The binder, a nanobody, covers a mostly nonpolar patch of a Streptomyces SDR family oxidoreductase, where a strand runs beside a helix rich in alanine.

Target sequence: MTAPPLSGLRAVVTGGASGIGLAVARMLDAHGVAVAVLDRNADAVPGTLTALRADVGDDASVREAVGAAAATLGGIDILVNNAGIGAAGTVEDNPDDQWHDVLDVNVLGVVRTTRAALPPL

Starting binder: QVQLVESGGGLVQAGGSLRLSCTASGRTSGITAVAWFRQAPGKERDRVSAIVLSTGSTWYHDSVKGRFTISRDNAKNTVYLQMNSLKPEDTAVYYCAAFDSSLRSRAGELHYWGQGTQVTVSS

Every structure and binding effect here is computed, not measured. Numbering is sequential along each chain, not by an antibody scheme.

At the start, the binder's CDR2 loop follows the target strand at T50, A51 and L52. In CDR3, F99 and S101 meet the helix, while binder R47 and W59 lean on target L73. All mutations are in the binder, and each design is compared with its parent, the best design so far.

## Design 1

Do S to D at position 54 and T to P at 58 damage binding?

Prediction: They don't; binding improves.

In CDR2, S54 has no steady partner, whereas the negatively charged D54 forms a salt bridge with target R53. P58 keeps threonine's backbone hydrogen bond to target T50 and may stiffen the loop. Either could contribute, and both carry forward in the new parent.

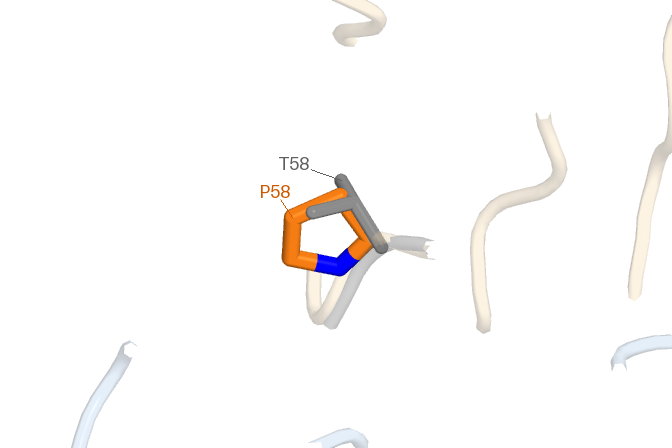
T to P at 58, with no target residue close enough to draw; close-ups show old side chains gray, new ones orange and target residues blue. Only one of the repeated predictions is pictured each time, with dashes for its possible hydrogen bonds; the description keeps to bonds found in a majority of the models.

## Design 2

What happens to affinity with P to L at position 58 and F to Y at 99?

Prediction: Affinity falls.

L58 loses the backbone bond and only grazes target T50. Y99 covers target G67, A68 and A71 as phenylalanine does, but brings a hydroxyl to a nonpolar spot. The parent stays.

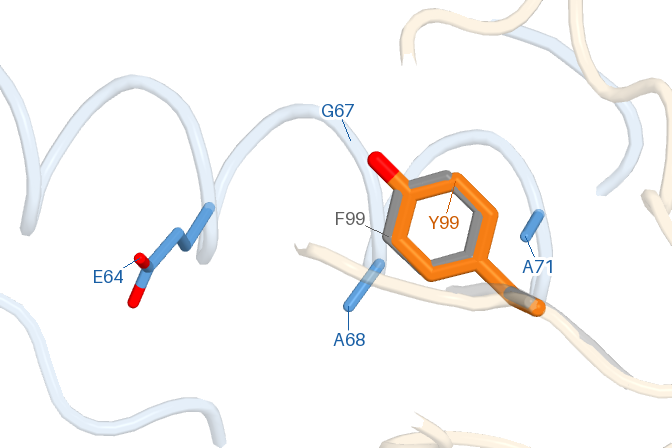
F to Y at 99, beside target G67, A68 and A71.

## Design 3

Do D to S at position 54 and P to S at 58 help or hurt?

Prediction: They hurt.

The salt bridge to target R53 and the backbone bond to target T50 both disappear. Small, flexible serine seems to replace neither the charge nor the ring, so the parent stands.

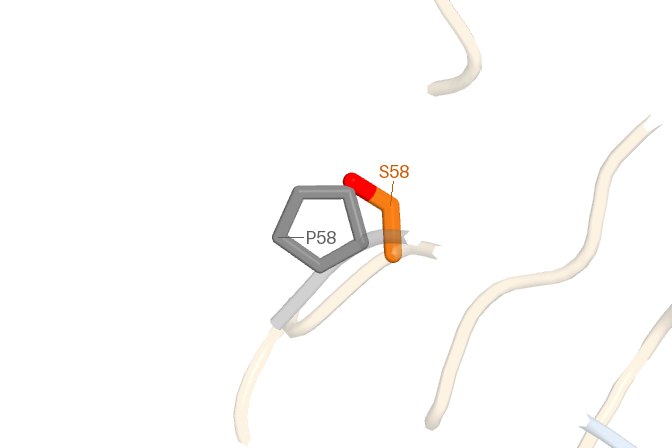
P to S at 58, with no target residue near enough to show.

## Design 4

Which way does affinity shift with V to N at position 52, D to S at 54, F to Y at 99 and S to P at 101?

Prediction: Sharply downward.

N52 still meets target L52, but sets a polar amide against a greasy side chain. Y99 keeps its helix contacts, while S54 gives up the salt bridge and P101 leaves target E64. Binder W59 newly touches target A34, evidently too little compensation.

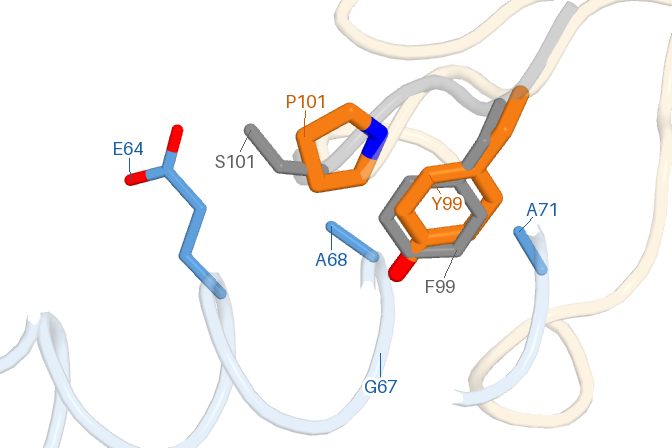
F to Y at 99 and S to P at 101, near target E64, G67, A68 and A71.

## Design 5

Does the binder stick better with S to P at position 57 and S to L at 101?

Prediction: No, binding is far worse.

No reliable complex emerges, so the new contacts are unknown. In the parent, S57 hydrogen-bonds to the backbone of target A51, which proline's side chain cannot do. Leucine may also crowd target E64.

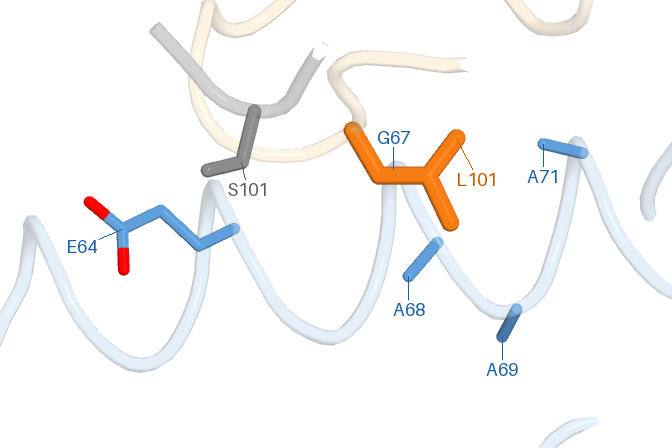
S to L at 101, overlaid on the parent's pose near target E64 and A68.

## Design 6

Is binding damaged by I to L at position 31 and F to W at 99?

Prediction: It is; binding suffers.

Position 31, in CDR1, has no steady target contact either way. W99 covers the same helix residues as F99, and binder T32 gains contact with target E64. The contacts don't explain the loss, though the larger ring may fit less well.

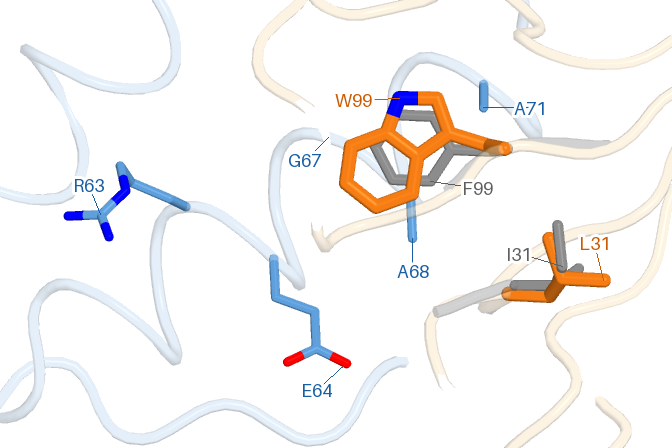
F to W at 99 and I to L at 31, with target E64, G67, A68 and A71.

## Design 7

How does affinity respond to P to I at position 58 and R to M at 106?

Prediction: It falls.

Like leucine and serine, I58 loses the backbone bond to target T50. In CDR3, R106 rests against target P120, while M106 finds no lasting partner. Either loss could matter.

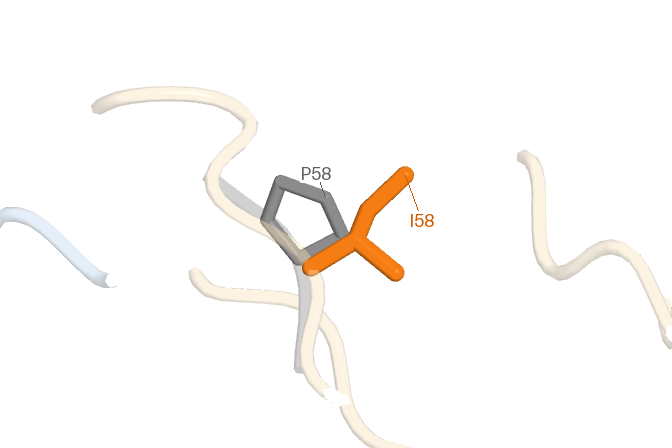
P to I at 58, with no target residue in drawing range.

## Design 8

Is it a help or a hindrance to combine A to W at position 33, W to G at 59, R to F at 106 and A to F at 107?

Prediction: A large hindrance.

The binder cannot be placed with confidence. Glycine removes the ring that lies against target L73, while three aromatics arrive, two replacing alanines that skim the helix. Lost packing and crowding are both plausible.

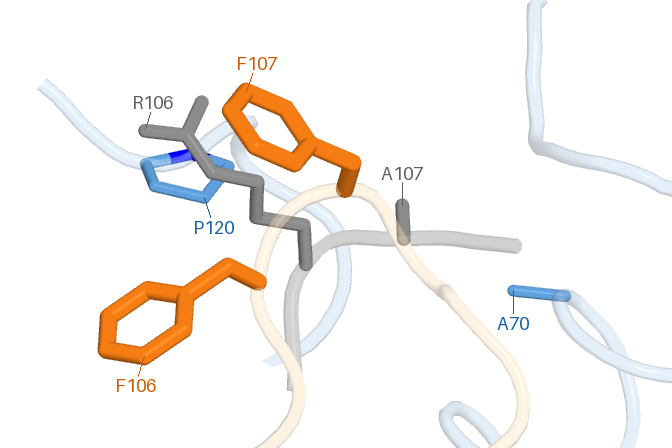
A to F at 107 and R to F at 106, overlaid on the parent's pose near target A70 and P120.

## Design 9

In which direction do V to I at position 52 and A to I at 107 move affinity?

Prediction: Upward.

I52 keeps the contact with target L52 using a slightly larger hydrophobic group. Where A107 only brushes the surface, I107 nestles against target A70, I76 and A117. Binder L110 also reaches target A71, and binder R47 bonds to the backbone of target T72. Fuller nonpolar packing probably helps, and this pair makes the new parent.

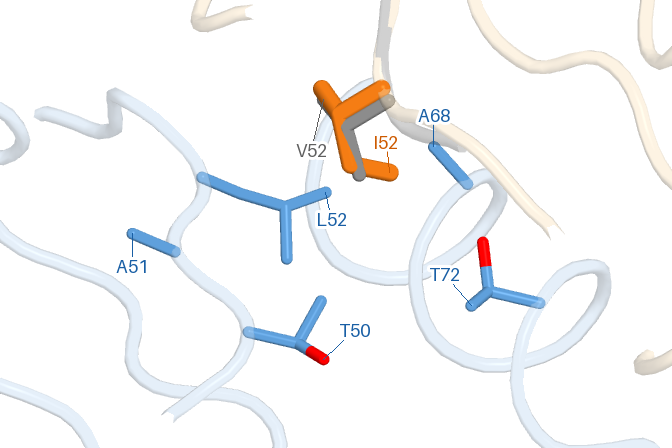
V to I at 52, among target A51, L52, A68 and T72.

## Design 10

Do I to P at position 52 and T to V at 55 tighten the binder's grip?

Prediction: No, they weaken it greatly.

Valine matches threonine's shape but lacks its hydroxyl, so it touches target R53 instead of bonding to the backbone of target A51. P52 still meets target L52, yet the loop seems to shift: binder D54 loses its salt bridge, and S57 trades its side-chain bond to target A51 for a backbone one.

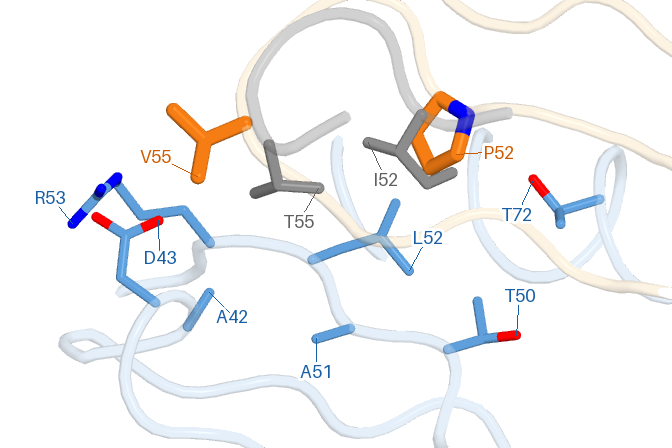
T to V at 55 and I to P at 52, along target A51, L52 and R53.

## Design 11

Do T to I at position 55, P to Q at 58, S to H at 101 and G to Q at 108 harm binding?

Prediction: They do, severely.

The modelled pose is too uncertain to read. Isoleucine cannot supply T55's hydrogen bond, and the parent's small S101 and G108 lie by the target helix, where bulk may not fit.

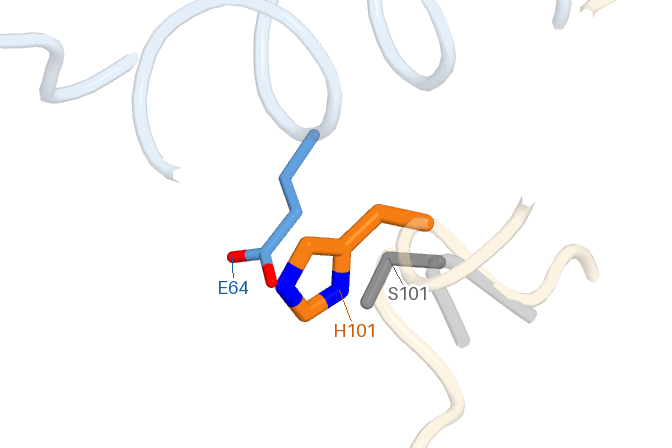
S to H at 101, overlaid on the parent's pose beside target E64.

## Design 12

What becomes of affinity with A to F at position 33, D to W at 54, S to W at 57 and P to A at 58?

Prediction: It drops steeply.

No dependable pose is found. The tryptophans remove the charge facing target R53 and the hydroxyl bonding to the backbone of target L49 and A51, probably undoing CDR2's hold on the strand.

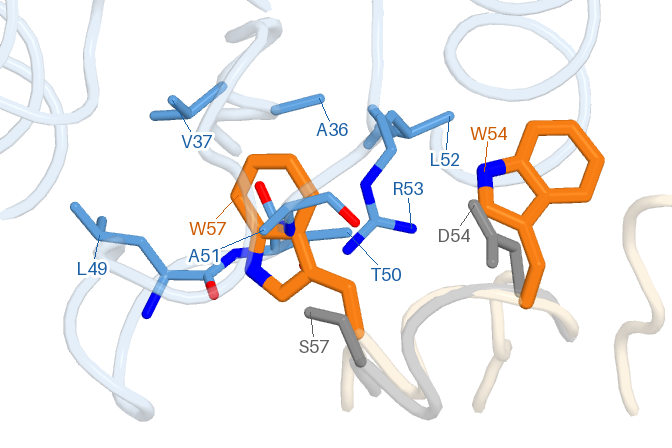
S to W at 57 and D to W at 54, overlaid on the parent's pose along target L49, A51 and R53.

## Design 13

Do S to V at position 57, W to N at 59, S to W at 105 and I to T at 107 help or hurt?

Prediction: They hurt badly.

The binder's position is unresolved. V57 lacks serine's hydroxyl, while N59 and T107 are smaller and more polar than the residues covering target L73 and I76. The blame cannot be divided.

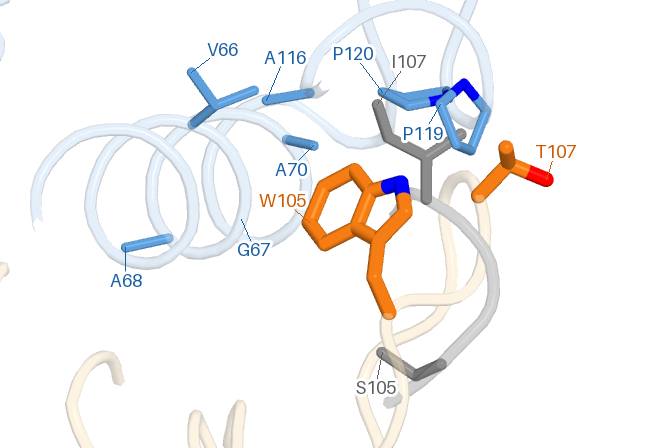
I to T at 107 and S to W at 105, near target A70, A116 and P120.

## Design 14

Where does affinity go with G to S at position 30, S to A at 101, S to G at 105 and R to P at 106?

Prediction: Up.

A101 keeps the contact with target E64, and position 30 still has no steady partner. Positions 105 and 106 give up faint contacts with target P120, binder I107 loosens from target A70 and I76, and binder R47 loses its bond to target T72. These contacts don't explain the gain; glycine and proline may favor a better CDR3 shape. All four mutations enter the new parent.

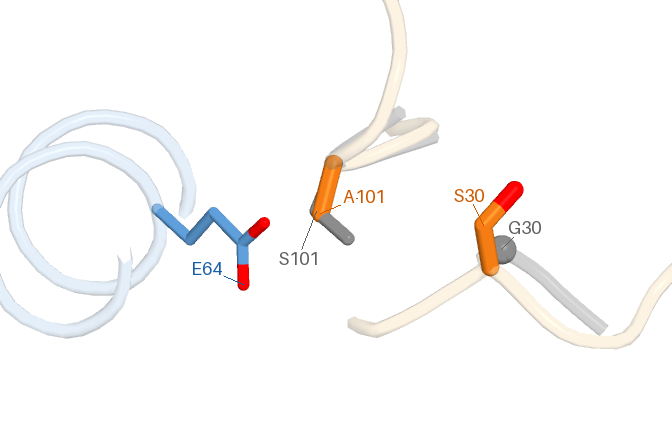
S to A at 101 and G to S at 30, with target E64.

## Design 15

Do S to R at position 57 and L to A at 110 make the binder stick better?

Prediction: No, much worse.

No trustworthy complex forms in the model. Arginine is probably too long for serine's place against the target strand, and alanine trims away the side chain that reaches target A71.

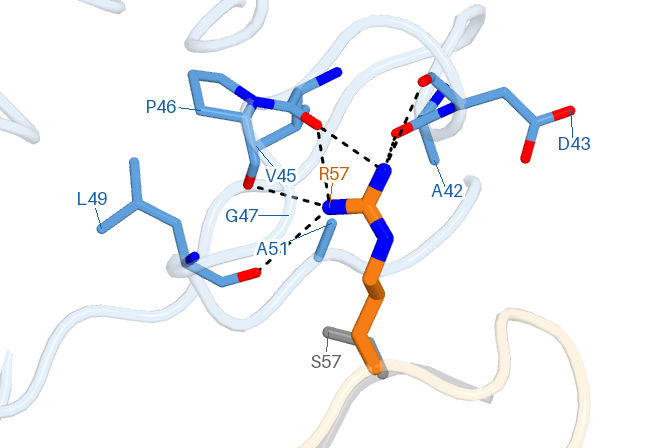
S to R at 57, near target D43, L49 and A51.

## Design 16

Does binding suffer with P to A at position 58, F to K at 99, A to P at 101 and I to A at 107?

Prediction: It does, heavily.

A58 retains the backbone bond to target T50, so that bond does not require proline. P101 still touches target E64, and A107, like the parent's I107, makes only light contacts. K99 loses target A68 and brings a charge to a nonpolar surface, making it a likely but unproven culprit.

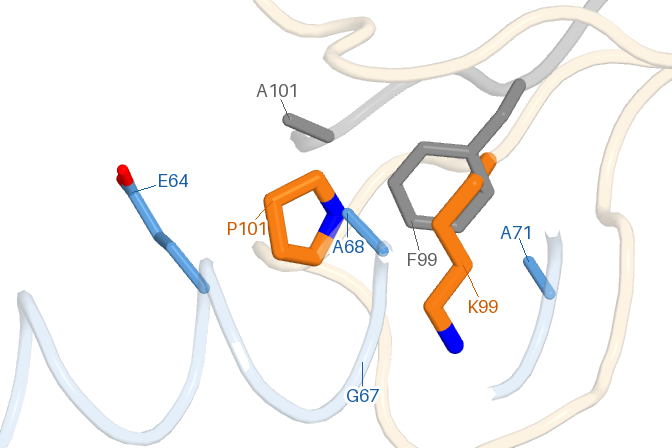
F to K at 99 and A to P at 101, facing target E64, G67, A68 and A71.

## What the target wants

Design 14 is the best overall, with a confidently modelled interface and far better predicted binding than the start.

Final binder: QVQLVESGGGLVQAGGSLRLSCTASGRTSSITAVAWFRQAPGKERDRVSAIILDTGSPWYHDSVKGRFTISRDNAKNTVYLQMNSLKPEDTAVYYCAAFDASLRGPIGELHYWGQGTQVTVSS

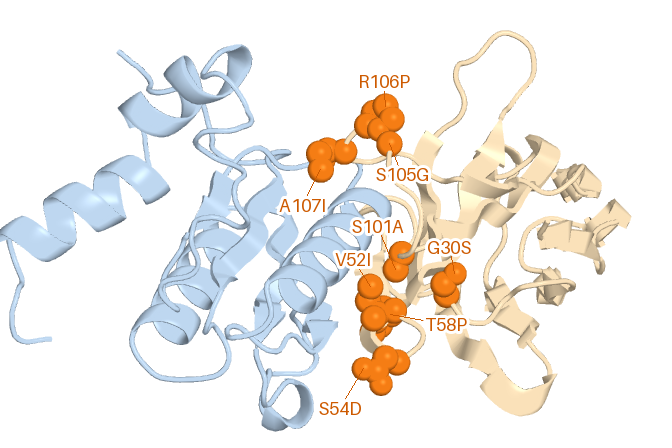
The final complex, target pale blue and binder pale orange, with side chains that differ from the start as orange spheres.

Since mutations come in groups, each position's preference is an inference. Along the target strand, the predictions favor hydrophobic I52 against target L52, acidic D54 opposite target R53, and small hydroxyl side chains at binder 55 and 57 to bond with exposed backbone. P58 accompanies a backbone bond to target T50.

Along the helix, they favor F99 over target G67, A68 and A71, and a small residue at binder 101 beside target E64. The binder's R47, A50, W59 and L110 cover target A71 to L73. I107 is retained, though its final contacts are light.

The predictions argue against removing the CDR2 hydroxyls or the salt bridge, putting polar groups on nonpolar contacts, and adding bulk at binder positions 33, 57 and 101.